The starting design is an antibody Fv directed at an HMA domain-containing protein from the Microgenomates group.

Target sequence: MTTIIKLSNLTCPACQKVTQNRIGKISGVTEVKVDLVSGKAEINAGRVINNEEVTAALQGTPYQIV

Starting design: VH: QVQLVQSGAEVKKPGSSVKVSCKASGGSIRNLLLSWVRQAPGQGLEWMGWIIPILDVPNYAQKFQGRVIITADESSNTAYMELNSLKSEDTAVYYCAKQSHILQGLIITIDTGRFDIWGQGTMVTVSS VL: DIVLTQTPLSLPVSLGDQASISCRSSQSLLDSDGNNSLHWYLQKPGQSPKLLIYKASNRASGVPDRFSGSGSGTDFTLKISRVEAEDLGVYFCSQRFSPDLYTFGAGTKLELK

Folding the sequences together gives this model.
């Protein structure tokens, strides 16, 4: 399964790495691809990833689902 | 159930562009995941890209990156596919198709990526 | 990239025959959930494709039970137990292993002898 979201405030390559690393720690996630230009994040997992999980993974960062 | 109705056939010269429309009815285009797929005469199907109108995010097949622009206009409930720098090899029937997906507000999940609703197709002929 | 190879490319039949169509993938389509992202479509002459089978073996809504899909990983089969006239056309397999990669088989034309 692939979950697709759009993230705010992705302004630099470091932002890409932080968001990929944080979301990648969600249980069951196997791969995360973040595109800085579009703000798209593609989250590969064996299940549906919900809003609360992504929000919790990004807690304390400026990045939000938009 | 959503239905997809496409614009009419077009004849184009090499080097020009074509813009095909795909109007949704029976539901809002905003909540769809729409793909564009083409079929050259007597040949198989080739995926070109998709758009998620609610996110305003297109995604393009590598082969078409730089030549294709996929957009959606929620006010007219219509998606568009524009293909630039046309060549004779681009002669095909162009389909819009709804992909299966799960929508949770602004989160879209694709479990299998099957195309469950297809437009009727638009013939684009590129000839000199 | 994932290549889907269909055999045969043409399958002449008589009405009432059993038909079998093969689709082979260059890579495994089995995901970590045990699901195969392999789908079958029928395109009748002059029409757009129509979904028949999804996830290798699940019939789409309204598809008769004479259609069955089987297989896992790289080798997949579509069977028609008793061919009817409305079943004639071109059958395509398709795959989506990632959101950036969708491919189709070349098609198998089911036609009368």
């Amino acid at each position: 399964m692939t979950t697709i979201i759009k993230l705010s405030n992705l302004t630099c390559p470091a932002c890409q790495k932080v968001t990929q690393n944080r979301i990648g720690k969600i249980s069951g996630v196997t791969e995360v691809k973040v595109d800085l230009v579009s703000g798209k994040a593609e989250i590969n997992a064996g299940r549906v990833i919900n809003n609360e999980e992504v929000t919790a993974a990004l807690q304390g960062t400026p990045y939000q689902i938009v | 159930q959503v239905q997809l109705v496409q614009s009419g056939a077009e004849v184009k010269k090499p080097g020009s562009s074509v813009k095909v429309s795909c109007k949704a009815s029976g539901g809002s285009i905003r909540n769809l995941l729409l793909s564009w797929v083409r079929q050259a005469p007597g040949q198989g199907l080739e995926w070109m890209g998709w758009i998620i109108p609610i996110l305003d995010v297109p995604n393009y097949a590598q082969k078409f990156q730089g030549r294709v622009i996929i957009t959606a206009d929620e006010s007219s409930n219509t998606a568009y596919m524009e293909l630039n720098s046309l060549k004779s090899e681009d002669t095909a029937v162009y389909y819009c198709a709804k992909q299966s997906h799960i929508l949770q507000g602004l989160i879209i999940t694709i479990d299998t990526g099957r195309f469950d609703i297809w437009g009727q197709g638009t013939m684009v002929t590129v000839s000199s | 990239d994932i290549v889907l190879t269909q055999t045969p490319l043409s399958l002449p039949v008589s009405l009432g025959d059993q038909a079998s169509i093969s689709c082979r993938s260059s890579q495994s389509l089995l995901d970590s959930d045990g699901n195969n992202s392999l789908h079958w479509y029928l395109q009748k002459p002059g029409q757009s494709p129509k979904l028949l089978i999804y996830k290798a073996s699940n019939r789409a809504s309204g598809v008769p039970d004479r259609f069955s899909g089987s297989g896992s990983g790289t080798d997949f089969t579509l069977k028609i137990s008793r061919v009817e006239a409305e079943d004639l056309g071109v059958y395509f397999c398709s795959q989506r292993f990632s959101p950036d990669l969708y491919t189709f088989g070349a098609g198998t034309k089911l036609e009368l002898k």

All structures and outcomes here come from computation, not from measurement. Numbering runs sequentially along each chain; binder residues are marked VH or VL.

CDR-H3 lies along the target's first strand, where VH Ile108 and Ile110 make backbone hydrogen bonds with target Ile4 and Thr2. Between them, VH Thr109 hydrogen-bonds to target Thr3. CDR-H2 gathers VH Trp50, Ile52 and Leu55 around target Ile4 and also reaches Lys6 and Lys40. VL meets the target at Thr2, Glu42 and Gly46. Each mutant is built on the best design so far, called the template, and compared with it.

## Mutant 1

The VH Ile107Tyr + Ile110Thr mutant is predicted to bind the target far worse. In the template, VH Ile107 rests against target Ile5 and the helix residue Asn51, while VH Ile110 covers target Ile4. The mutant cannot be placed reliably, so its contacts are unknown. Tyrosine may be too bulky, or threonine too polar. The template stays.

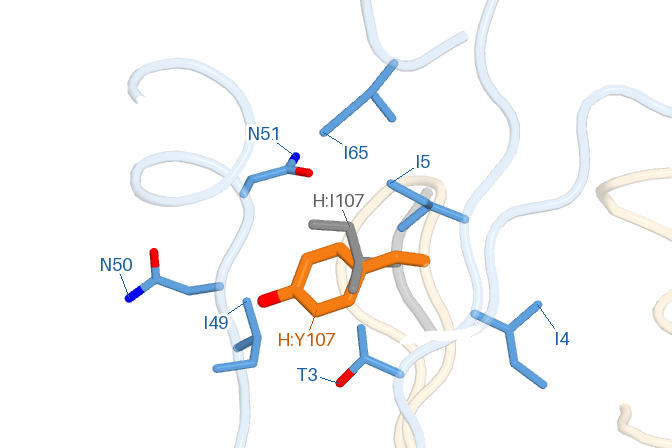
VH Ile107Tyr near target Ile5 and Asn51, with the old side chain gray, the new one orange and target residues blue. These views use one predicted model apiece and draw its polar contacts as dashes; some don't hold up in repeat predictions, and the text doesn't count them.

## Mutant 2

Relative to the template, VH Leu55Asp + Asp56Asn + Ile108Leu strongly disfavors complex formation in the prediction. VH Leu55 ordinarily lies against target Ile4 and Ile5, Asp56 grazes target Lys6, and Ile108 pairs with the target's strand. No dependable complex emerges. A charge against two isoleucines is a plausible cause, though the other replacements may contribute. All are dropped.

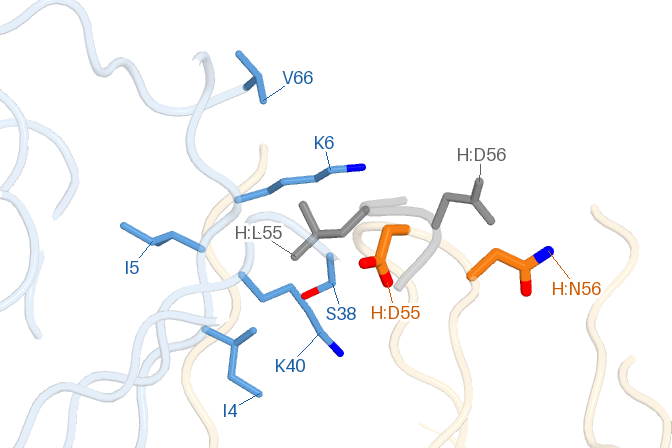
VH Leu55Asp + Asp56Asn beside target Ile4, Ile5 and Lys6.

## Mutant 3

VH Ile52Val + VL Asp33Ile yields a binder computed to be about equivalent to the template. The shorter VH Val52 no longer reaches target Ile4 consistently. VL Ile33 only brushes target Met1 and Gly46, whereas the aspartate sat against Gly46. Neither original contact looks essential, and the template is unchanged.

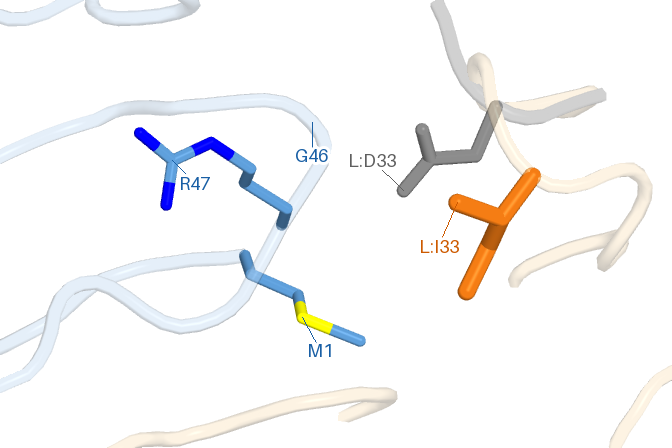
VL Asp33Ile near target Met1 and Gly46.

## Mutant 4

Consider VH Thr109Val + Ile110Leu + VL Arg96His: predicted affinity is lowered. VH Val109 still meets target Met1 and Val48, but lacks the hydroxyl that bonded to Thr3. VH Leu110 keeps the backbone pairing, while VL His96 loses a faint contact with target Thr2. Other contacts with target Met1, Ile4 and Gly46 also lapse. The missing hydrogen bond probably contributes, and the mutant is set aside.

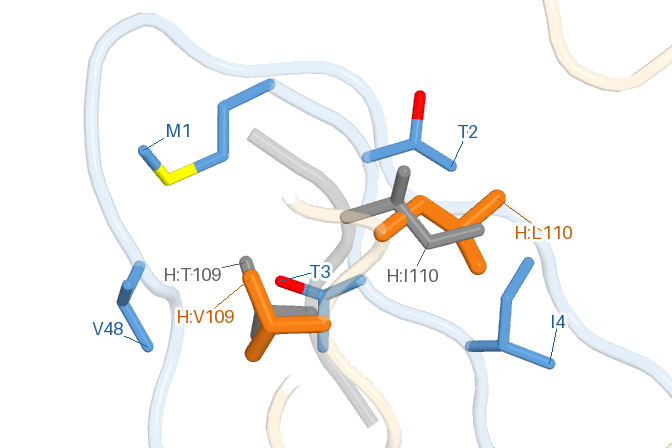
VH Thr109Val + Ile110Leu along target Met1 to Ile4, with Val48 nearby.

## Mutant 5

Carrying VH Gln104Asp + Ile107Val + VL Asn36Glu, the binder is expected to attach more firmly. VH Val107 preserves the contacts with target Ile5 and Asn51 using a smaller branched side chain. VH Asp104 gives up glutamine's light touch on target Val48, Ile49 and Asn50, and VL position 36 has no lasting contact either way. These contacts do not explain the gain. This mutant becomes the template.

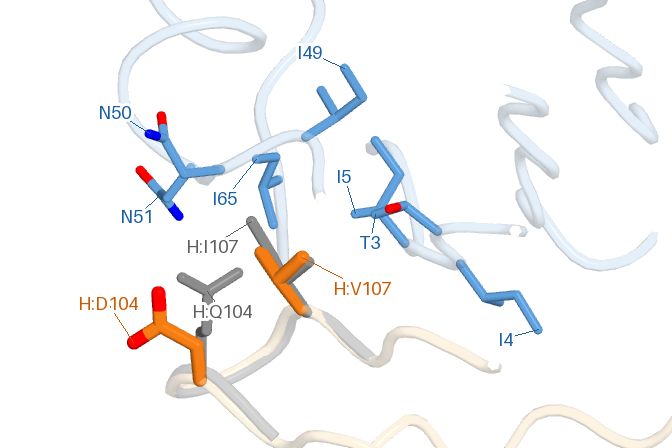
VH Ile107Val + Gln104Asp near target Ile5, Ile49, Asn50 and Asn51.

## Mutant 6

With VH Ile102Glu + VL Asp31His + Ser32Ile, the modelled binder holds the target more loosely. VH Glu102 loses a marginal contact with target Val48, and the new VL side chains only skim the target. VL Asp33 gains a hydrogen bond to the backbone of target Met1. However, VH Thr109 loses target Met1 and Thr3, and VH Ile110 loses Ile4, suggesting that the strand pairing is disturbed indirectly. The template stands.

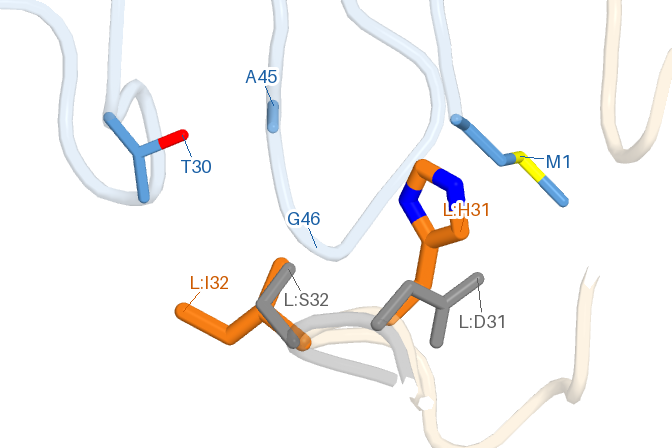
VL Ser32Ile + Asp31His near target Met1, Thr30, Ala45 and Gly46.

## Mutant 7

The VL Asp31His + Asn58Glu mutant is predicted to bind about as well as the template. Neither position engages the target consistently, before or after, which may be why their altered charges matter little. Neither replacement is taken up here.

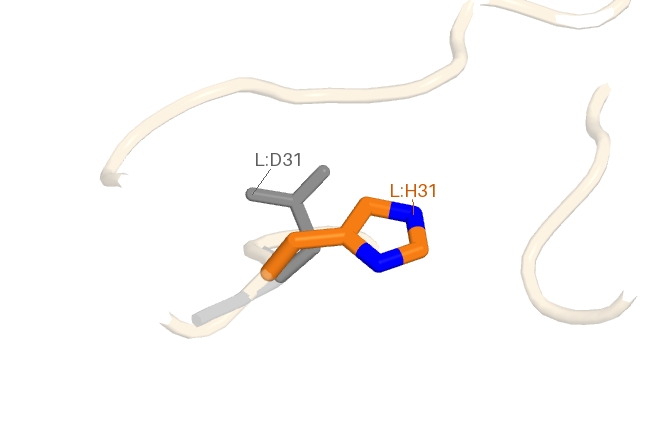
VL Asp31His, with no target residue close enough to be drawn.

## Mutant 8

VL Asp31His + Arg96Phe + Pro99Ala seems, by computation, to favor complex formation. VL His31 and Phe96 lightly touch target Met1 and Thr2, respectively. VL Ala99 keeps proline's contact with target Thr2 but leaves Glu42, and VH Ile110 comes away from target Ile4. Since His31 brought no gain in mutant 7, the CDR-L3 pair is the likelier source, perhaps through a change in loop shape. All three enter the template.

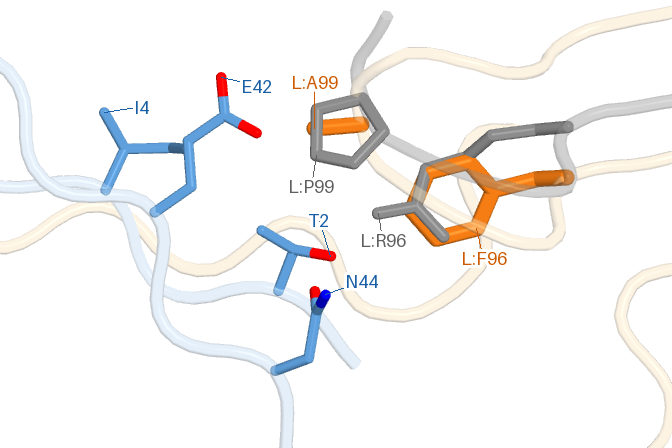
VL Pro99Ala + Arg96Phe near target Thr2, Ile4 and Glu42.

## Mutant 9

VH Leu106Ala + Val107Phe + Asp111His yields a far looser binder in the prediction. The original side chains meet target Val66, Ile5 with Asn51, and Met1, respectively; the mutant has no trustworthy placement. As in mutant 1, VH position 107 carries an aromatic ring, hinting at limited room, although trimming Leu106 or replacing Asp111 could also matter. The template is kept.

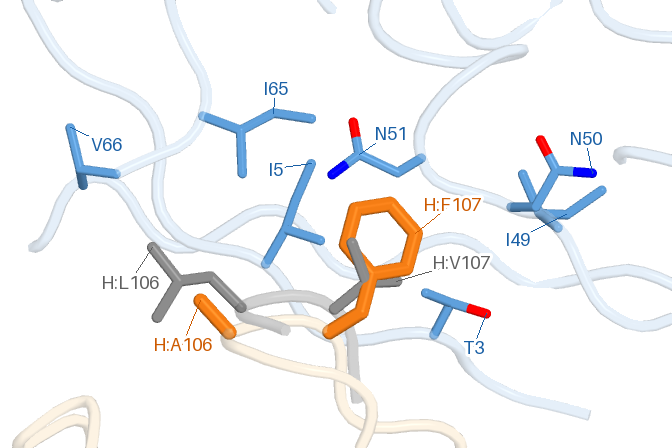
VH Val107Phe + Leu106Ala near target Ile5, Asn51 and Val66.

## Mutant 10

Consider VH Ile108Gln + Thr109Ser + VL Ala99Tyr: computed affinity falls sharply. The VH replacements lie within the paired strand, and the VL replacement puts a large ring where alanine meets target Thr2. The resulting complex is too uncertain to read. Glutamine and serine lack the β-branching that favors an extended backbone, and tyrosine may crowd the interface. None is retained.

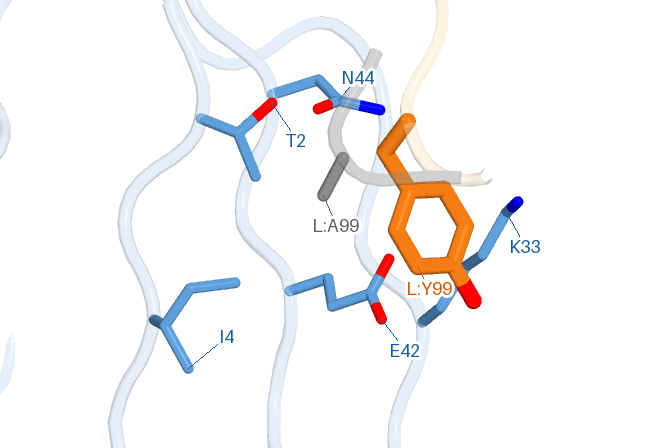
VL Ala99Tyr laid onto the template's pose, near target Thr2, Lys33 and Glu42.

## Mutant 11

Carrying VH Ile110Met + VL Phe96Tyr + Asp100Tyr, the binder is expected to attach less firmly. VH Met110 keeps the backbone pairing and reaches target Ile4, while VL Tyr96 still only grazes Thr2. VL Tyr100 exchanges the template's salt bridge to target Lys33 for a hydrogen bond and side-chain packing. VH Asp111 loses target Met1. The losses may outweigh the added packing, and the template remains.

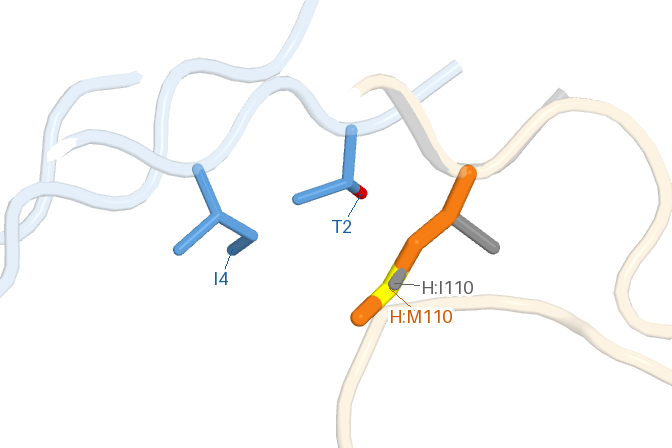
VH Ile110Met beside target Thr2 and Ile4.

## Mutant 12

Once VH Asp104Gln + VL Phe96Arg + Ala99Pro is introduced, predicted binding is looser. All three restore starting residues. VL Arg96 hydrogen-bonds to target Thr2, Pro99 rests against it, and VH Gln104 brushes target Val48. VH Ile110 regains target Ile4, but VL Asp100 loses its salt bridge to Lys33. The result supports keeping the template's trio, without showing which member matters.

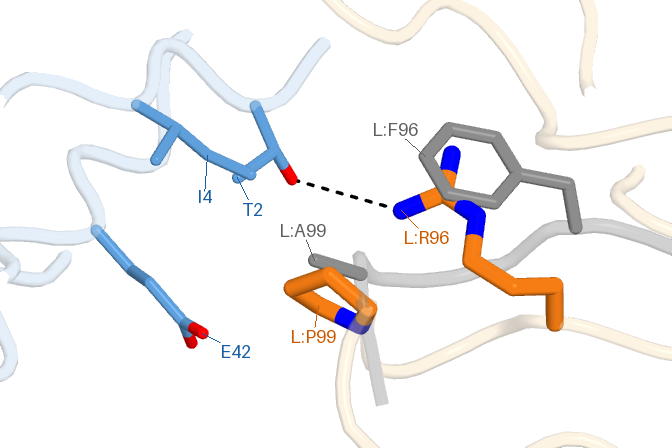
VL Ala99Pro + Phe96Arg near target Thr2, Ile4 and Glu42.

## Mutant 13

The VH Asp111Pro + Thr112Ser + VL Tyr102Phe mutant is predicted to bind far worse. VH Pro111 hardly reaches target Met1, and the other two positions remain without regular contact. VH Thr109 loses target Met1 and Thr3, and VH Leu55 loses Ile4. Proline restricts the backbone and removes an amide hydrogen, so it may distort the adjoining strand pairing. The mutant is discarded.

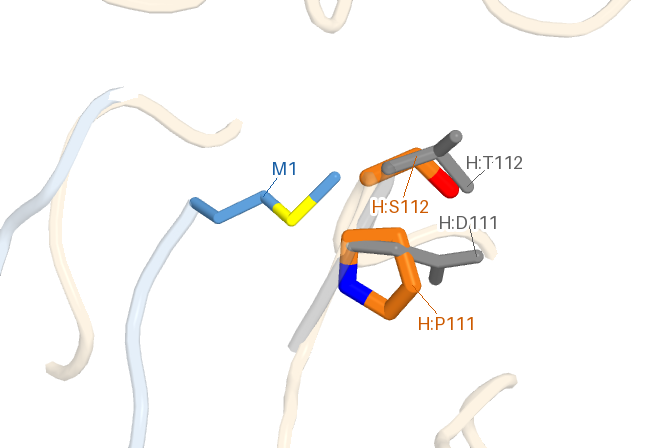
VH Asp111Pro + Thr112Ser beside target Met1.

## Mutant 14

In the model, VH Ile102Ala + Leu106Met + Ile110Trp strongly disfavors complex formation. In the template these positions skim target Val48, cover Val66 and pair with Thr2, respectively. No reliable arrangement is found for the mutant. Tryptophan may be too large beside the target's strand, but the other replacements cannot be cleared. The template carries on.

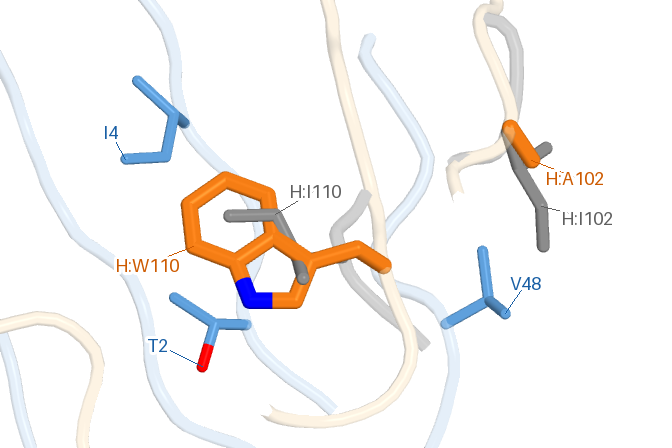
VH Ile110Trp + Ile102Ala near target Thr2, Ile4 and Val48.

## Mutant 15

VH Pro58Thr + VL Gly34Pro yields a binder predicted to be tighter. VH Thr58 keeps the backbone hydrogen bond to target Lys40, and neighboring VH Asn59 gains a hydrogen bond to Glu42. VL Asp100 loses both its salt bridge to target Lys33 and its unfavorable closeness to Glu42. VL position 34 still makes no persistent contact. Better polar matching around target Glu42 may explain the gain, though proline could also stiffen CDR-L1. Both replacements join the template.

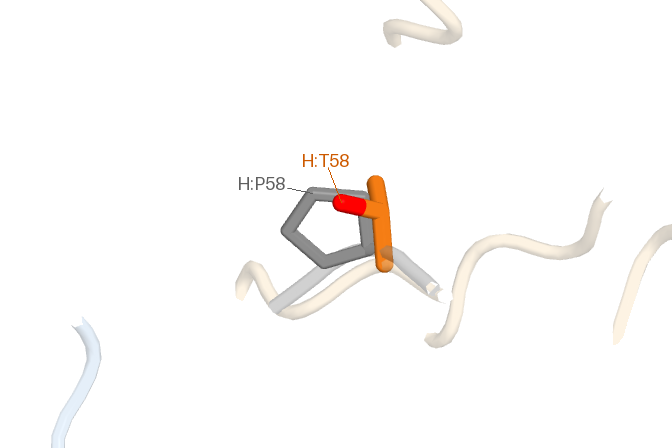
VH Pro58Thr, with no target residue near enough to be shown.

## Mutant 16

Consider VH Asp111Thr + VL Ser32Ile + Ala56Leu: expected affinity is essentially unchanged. VH Thr111 touches target Met1 more faintly than aspartate did, VL Ile32 loses a slight contact with Gly46, and VL position 56 stays out of contact. Weakening the Met1 contact thus appears tolerable, which points to other causes for mutant 13's decline. The template is unaltered.

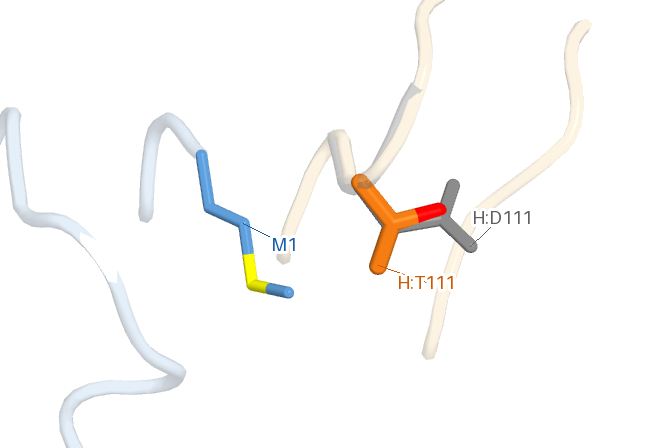
VH Asp111Thr beside target Met1.

## The resulting design

The best design is mutant 15, with a confidently modelled interface and far better predicted binding than the start. It carries VH Pro58Thr + Gln104Asp + Ile107Val and VL Asp31His + Gly34Pro + Asn36Glu + Arg96Phe + Pro99Ala. These arrived in groups, so none earns individual credit.

Final design: VH: QVQLVQSGAEVKKPGSSVKVSCKASGGSIRNLLLSWVRQAPGQGLEWMGWIIPILDVTNYAQKFQGRVIITADESSNTAYMELNSLKSEDTAVYYCAKQSHILDGLVITIDTGRFDIWGQGTMVTVSS VL: DIVLTQTPLSLPVSLGDQASISCRSSQSLLHSDPNESLHWYLQKPGQSPKLLIYKASNRASGVPDRFSGSGSGTDFTLKISRVEAEDLGVYFCSQFFSADLYTFGAGTKLELK

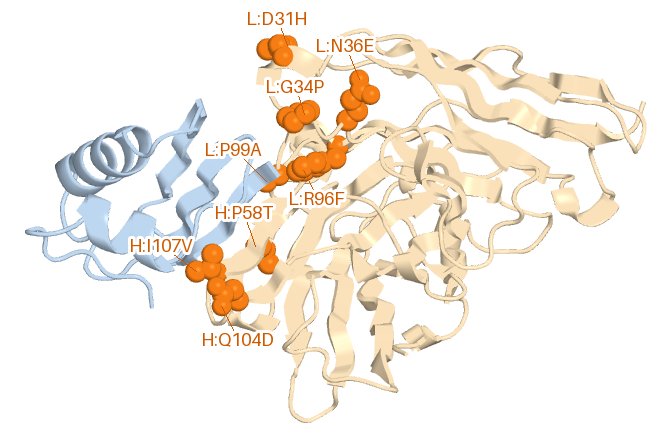
The whole final complex, with the target pale blue, the binder pale orange and side chains that differ from the start as orange spheres.

## What the target wants

The predictions favor a binder that pairs its backbone with target Thr2 and Ile4, here through VH Ile110 and Ile108. Between them they favor threonine at VH 109, whose hydroxyl bonds to target Thr3; each modelled loss of that bond accompanies a decline.

Around this strand, they favor nonpolar side chains: VH Trp50 and Leu55 at target Ile4, a compact valine or isoleucine at VH 107 against Ile5 and Asn51, and VH Leu106 at Val66. Target Lys40 and Glu42 suit a neutral hydrogen-bonding partner such as VH Asn59. Near target Thr2, VL Phe96 with a small Ala99 is the favored combination, while the salt bridge to Lys33 appears dispensable.

The predictions argue against aromatic bulk at VH 107, VH 110 or VL 99, an acid at VH 55, and proline at VH 111. Every mutant that replaces VH Ile108 or Ile110 also fares worse. Each of these warnings comes from combined replacements, so it marks a likely risk rather than an isolated cause.